# Designing a minibinder against the anti-sigma F factor antagonist

The target is the anti-sigma F factor antagonist from Bacillota.

Target sequence: MSPLFQLDHTSLIIHVPAELDHHNAEEIRKGADDMMEKQNVRSIVFDFSNTNFMDSSGIGVIMGRYKNLNFTGGKVLAVSVSPRIRRILTLSGIHKIIDIYDDFPQETKTV

Starting binder sequence: SEEEIEDLSLIILTIFYRFIDADNVDKKFSKTHDKIMNSKNPVKELKKKAEKVKKIVKNKSEEYLKEVEETLKKAEELQ

The predicted pose of the binder on its target:
Amino acid sequence: MSPLFQLDHTSLIIHVPAELDHHNAEEIRKGADDMMEKQNVRSIVFDFSNTNFMDSSGIGVIMGRYKNLNFTGGKVLAVSVSPRIRRILTLSGIHKIIDIYDDFPQETKTV
Amino acid sequence: SEEEIEDLSLIILTIFYRFIDADNVDKKFSKTHDKIMNSKNPVKELKKKAEKVKKIVKNKSEEYLKEVEETLKKAEELQ
């Protein structure tokens, strides 16, 4: 099991690496498909807390997971998105098919 | 600009793959995007794809139809 994946009840959490591109998109797709085949996965959570870049391959991975889960009534979420990642998700229109959250509670903001 | 064309391509393909059942959407999304952007005339290819998507959504979603029409309008401004 790749350390990218964490199952919390029926939520598959994907800890997205610093860059989500064609080099790692296949690992994420294959790992998510394997987890969905072997486990009861009702939602996928893309954790972008460490991510600073994403390209069309990343959008494709998200879309592919959406199509798979939407067929069974499941949900796809993006959490801990930076302003840059939020811009890409919003600009592409993917925000209309997944739920996007800026953060889990953060204690690090300074004035 | 090339960045604006890229953004419009992502919009159109997101709509397209929402309504089209295809195997390997993960790979097809990026492959189709790259094909548009690496073409001799990316704006022309983008418009061609957007017209195809327009036909697909016309009888399915008024909201997406408006979004595709806005994308076509922006693509014309980039010619």

All structures and outcomes here are computed predictions, not laboratory measurements.

## Trial 1

Problem: What does T14N, in the binder's first helix, do to the starting design?

Solution: It scores far below the start, which remains the baseline. Thr14 packs against the target's Met63 and Ile94 and hydrogen-bonds to its Ser92 backbone. The variant cannot be placed reliably, perhaps because asparagine lacks threonine's pairing of a hydroxyl with a nonpolar methyl group.

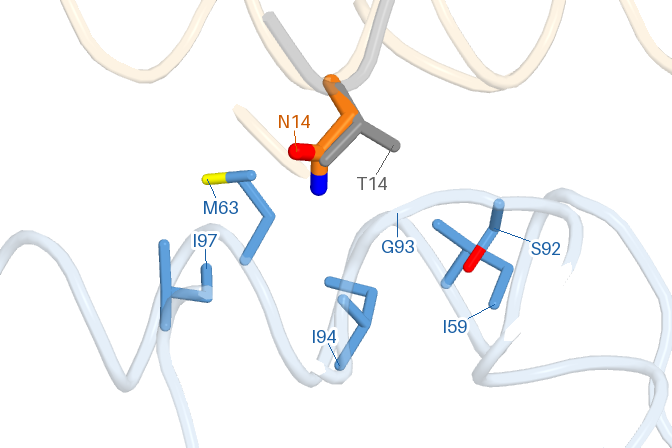
T14N, with the old side chain gray, the new one orange, and target residues including Met63, Ser92 and Ile94 blue. Dashes in these pictures mark polar contacts in a single prediction; a bond that most other predictions lack is treated as absent in the text.

## Trial 2

Problem: How does L10H, one turn earlier, fare?

Solution: The variant is expected to be a much weaker binder and is dropped. Leu10 rests against the target's Ser56 and Ser92. Histidine hydrogen-bonds to the first and touches the second, along with target Ile59, so contacts are not lacking. Burying a polar ring may cost more than that bond repays.

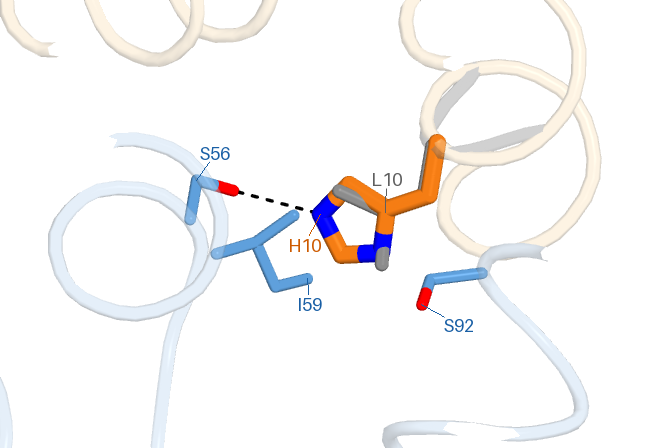
L10H with target Ser56, Ile59 and Ser92.

## Trial 3

Problem: What comes of adding a hydroxyl through F29Y, in the second helix?

Solution: The design is far superior by the score and becomes the baseline. Both rings lie against target Ile59 and Gly60, where glycine's lack of a side chain plausibly leaves room. Elsewhere, binder Leu10 reaches target Ile88, and binder Ile11 eases off target Ser92. These small shifts do not explain so large a gain.

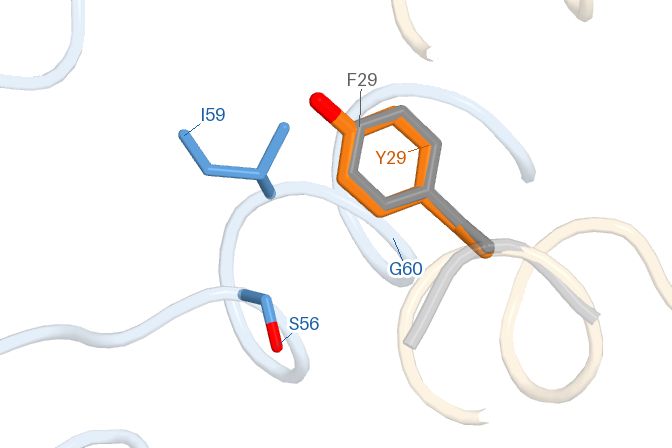
F29Y beside target Ser56, Ile59 and Gly60.

## Trial 4

Problem: What happens when Y17E puts an acid in the first helix?

Solution: By the model, binding is far less likely, so Tyr17 stays. Its ring covers target Met63, while its backbone hydrogen-bonds to target Lys67. The variant yields no dependable complex, suggesting that a carboxylate is a poor partner for the nonpolar methionine.

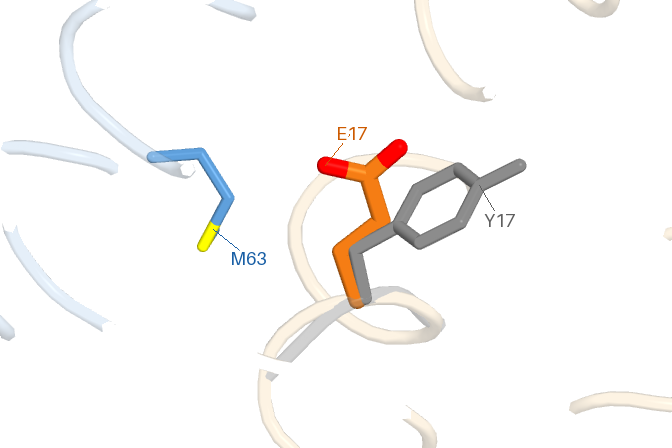
Y17E laid onto the earlier design's pose, with target Met63.

## Trial 5

Problem: How does I11R+R18Y, both in the first helix, compare with the baseline?

Solution: It scores above the baseline, and both changes carry forward. Ile11 only grazes the target, whereas Arg11 hydrogen-bonds to the backbone of target Thr90 and Leu91, despite the target's positive Lys96 nearby. Tyr18 keeps arginine's contacts with target Ile97 and Lys67 and adds target Tyr66. Binder Asp21 also gains a salt bridge to that lysine. Neither change can be credited alone.

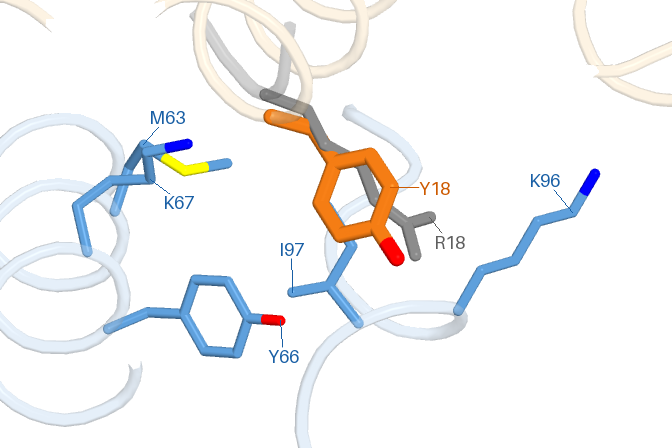
R18Y among target residues including Tyr66, Lys67 and Ile97.

## Trial 6

Problem: What is the effect of E2R, a charge reversal near the binder's N-terminus?

Solution: It scores about level with the baseline and is not adopted. Neither side chain makes a lasting contact with the target, which probably explains the indifference.

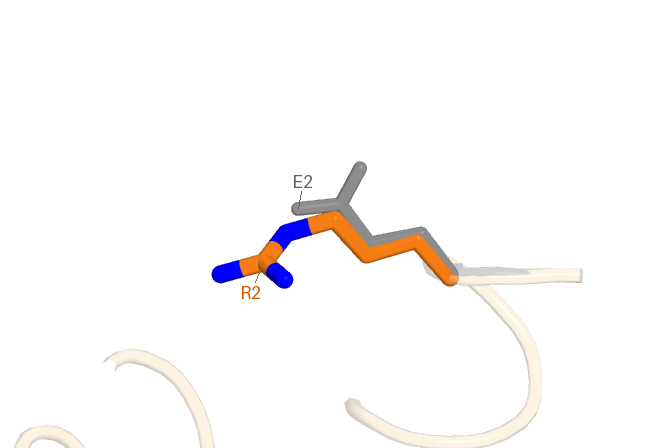
E2R, with no target residue close enough to draw.

## Trial 7

Problem: Where does S30H, in the second helix, leave the design?

Solution: It is inferior by the score, and Ser30 stays. Serine fits against target Ser56 and Ser57. Histidine hydrogen-bonds to both, but binder Asp26 loses contact with target Gly64. The extra bulk may disturb how the helix sits.

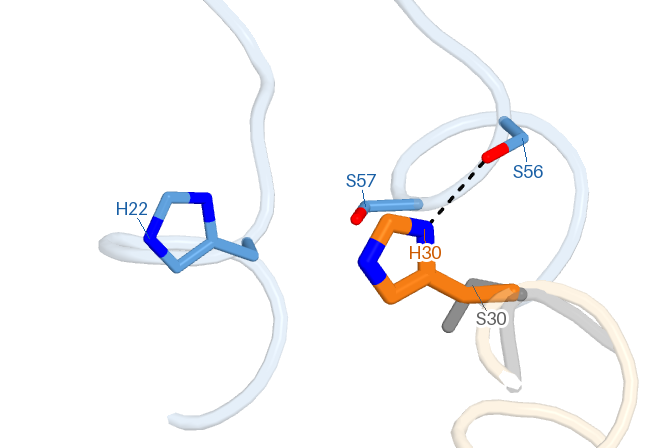
S30H with target His22, Ser56 and Ser57.

## Trial 8

Problem: How does a neutral amide, introduced by Y17Q, compare with the ring?

Solution: A much weaker binder is expected, so the baseline holds. Gln17 retains the backbone hydrogen bond to target Lys67 but gives up target Met63, as does binder Tyr29. Lost nonpolar packing is the likely cost.

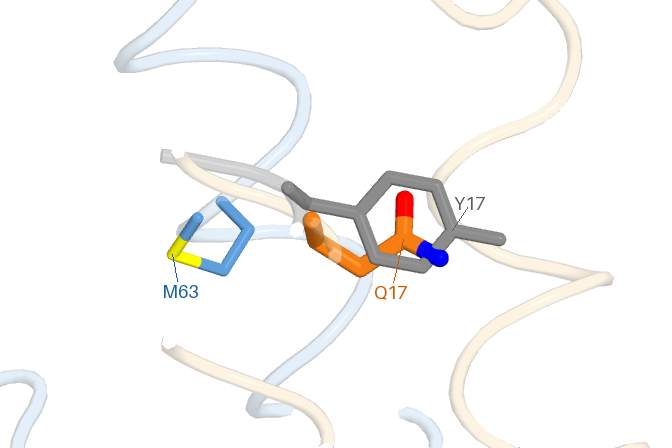
Y17Q next to target Met63.

## Trial 9

Problem: What does Y17E do now that the binder carries Arg11 and Tyr18?

Solution: It again scores far below the baseline and is discarded. Glu17 keeps the backbone bond to target Lys67 without covering target Met63. New salt bridges from binder Asp7 and Asp26 to target Arg87 and Arg29, respectively, apparently cannot compensate.

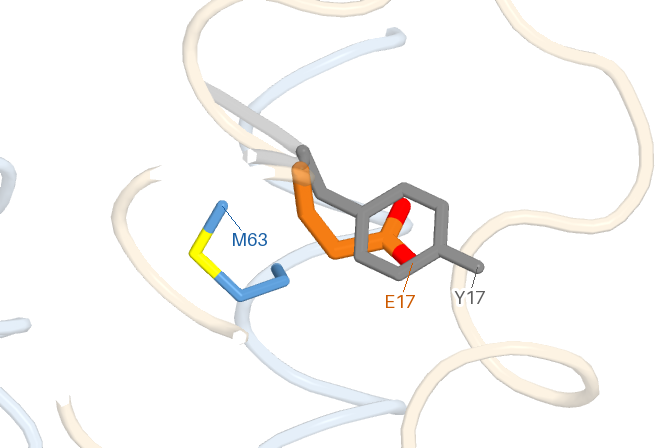
Y17E next to target Met63.

## Trial 10

Problem: What follows from L10S+Y18L, two turns apart in the first helix?

Solution: This design is much less likely to bind, by the model, and neither change is kept. Ser10 still touches target Ser92 but loses target Ser56. Leu18 packs against the target's Met63, Tyr66 and Ile97, without the backbone bond to its Lys67. Given trial 2, losing Leu10 is a reasonable suspect, though the effects are not separated.

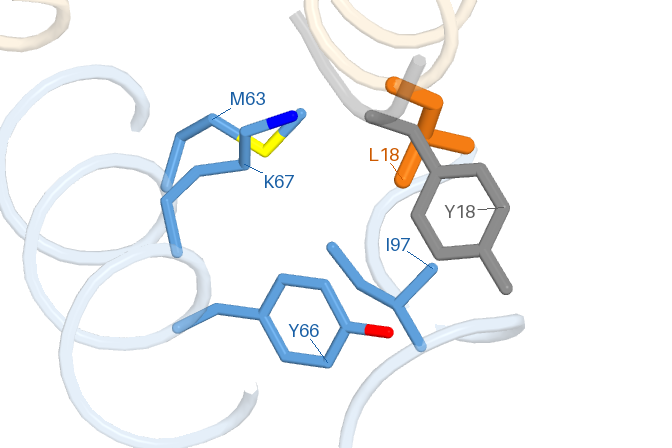
Y18L with target Met63, Tyr66, Lys67 and Ile97.

## Trial 11

Problem: What difference does the added methyl group of S30T make?

Solution: The variant scores below the baseline and is set aside. Thr30 only brushes target Ser56 and Ser57, where serine sits closely, and binder Asp26 trades some target contacts for others. A branched side chain may not fit this spot.

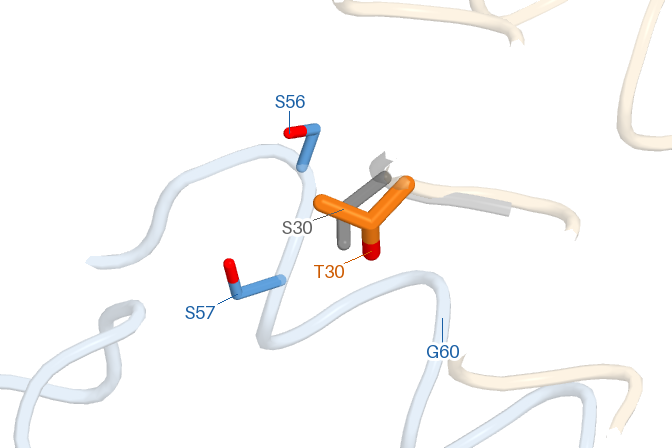
S30T beside target Ser56, Ser57 and Gly60.

## Trial 12

Problem: How does the design respond to Y18E?

Solution: It is expected to be a weaker binder, so Tyr18 remains. Glutamate preserves the backbone bond to target Lys67 but loses the packing against target Tyr66 and Ile97, and binder Asp21 loses its salt bridge. Negative charge may be unwelcome beside this largely nonpolar patch.

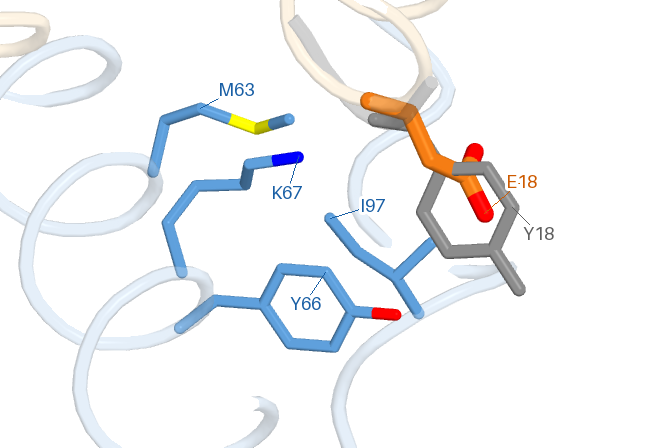
Y18E with target Met63, Tyr66, Lys67 and Ile97.

## Trial 13

Problem: What about an aromatic ring in the second helix, through S30Y?

Solution: By the score it is inferior, leaving the baseline unchanged. Tyr30 reaches target His22 and keeps target Ser57 but leaves target Ser56, while binder Tyr29 slips off target Met63. Histidine, threonine and tyrosine together suggest that position 30 needs to be small.

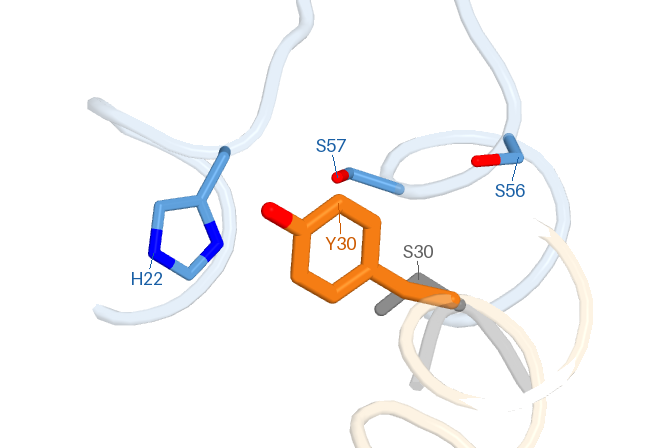
S30Y with target His22, Ser56 and Ser57.

## Trial 14

Problem: Y29S keeps a hydroxyl on a shorter side chain; how does it compare?

Solution: It scores far below the baseline and is rejected. In the baseline, Tyr29 spans target Ile59, Gly60 and Met63. With serine, no convincing bound arrangement emerges, presumably because a hydroxyl alone cannot fill the ring's space.

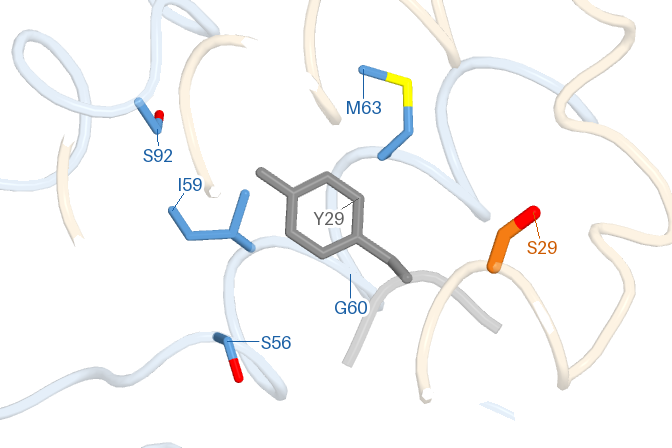
Y29S laid onto the earlier design's pose, with target residues including Ile59, Gly60 and Met63.

## Trial 15

Problem: What does a positive charge do when introduced by Y18K?

Solution: By the model, binding is about equally likely, and the baseline stays. Lys18 hydrogen-bonds to target Tyr66 instead of packing against it, and keeps the contacts with target Ile97 and Lys67. Its long carbon chain may partly stand in for the ring.

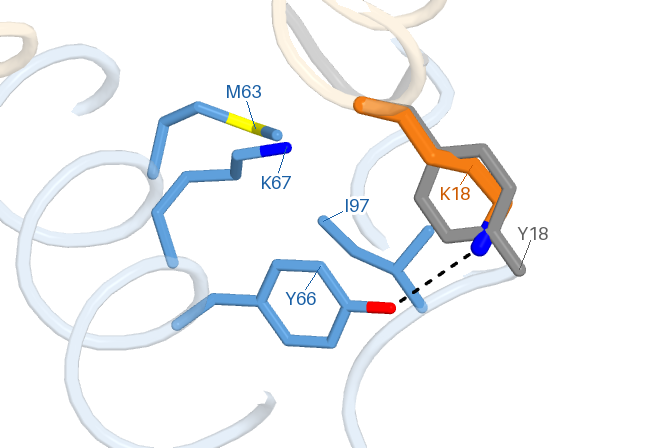
Y18K with target Met63, Tyr66, Lys67 and Ile97.

## Trial 16

Problem: And how does the compact, nonpolar side chain of Y18V fare?

Solution: It is comparable by the score, so Tyr18 is retained. Valine keeps the backbone bond to target Lys67 without packing against target Tyr66 or Ile97, while binder Arg11 and Thr14 pick up target Gly93. The ring therefore seems dispensable, which points to charge as glutamate's problem.

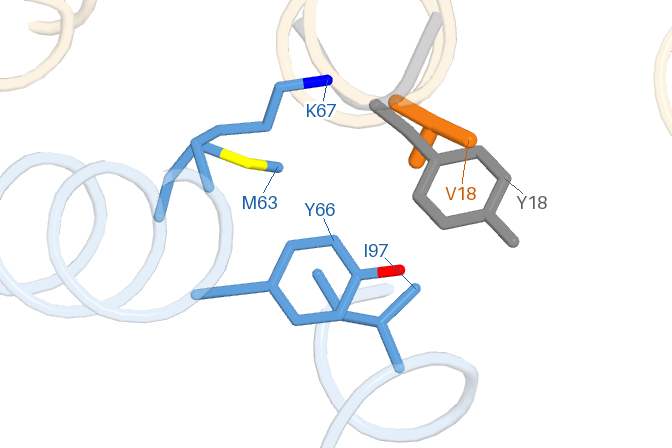
Y18V with target Met63, Tyr66, Lys67 and Ile97.

## Trial 17

Problem: What results from E67Y, in the binder's fourth helix?

Solution: The variant is expected to be a far weaker binder and is not kept. Binder Glu67 forms a salt bridge with target Lys96, whereas tyrosine merely leans on it. Binder Arg11 also loses its bond to target Thr90. The acid may help by offsetting the neighbouring positive charges of that arginine and lysine.

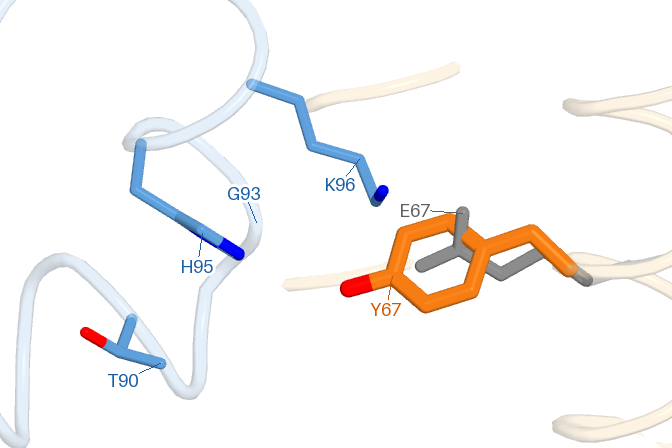
E67Y near target Thr90, Gly93, His95 and Lys96.

## Trial 18

Problem: How does Y17R+K27N, spanning the first two helices, perform?

Solution: It is far inferior by the score, and the baseline stands. The changes remove the ring that covers target Met63 and the lysine that pairs with target Glu26, and the predicted placement becomes unreliable. Earlier trials suggest that losing Tyr17 could suffice, leaving the effect of K27N unknown.

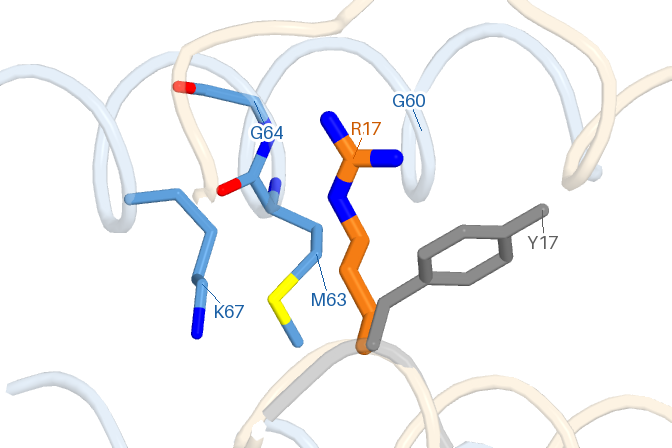
Y17R laid onto the earlier design's pose, with target Gly60, Met63, Gly64 and Lys67.

## What this target wants from a binder

The best design carries I11R+R18Y+F29Y and scores far above the start.

Final sequence: SEEEIEDLSLRILTIFYYFIDADNVDKKYSKTHDKIMNSKNPVKELKKKAEKVKKIVKNKSEEYLKEVEETLKKAEELQ

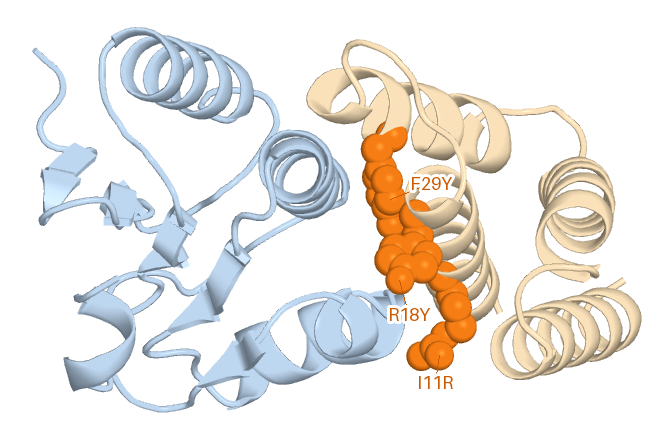
The final complex, with the target pale blue, the binder pale orange, and side chains that differ from the start as orange spheres.

The predictions favor aromatic rings at binder positions 17 and 29, covering the target's Ile59, Gly60 and Met63, with tyrosine preferred over phenylalanine at 29. Around target Ser92, they favor a nonpolar leucine at binder position 10 and a threonine at 14 that both packs and hydrogen-bonds. They also favor a small serine at binder position 30 and an acid at 67 facing target Lys96.

Binder Arg11 and Tyr18 are favored as a pair, although position 18 accepts lysine or valine about equally well. By the predictions, the things to avoid in the binder are an acid at 18, larger residues at 30, losing the charge at 67, and polar replacements for Leu10, Tyr17 or Tyr29, even when they bring new hydrogen bonds or salt bridges.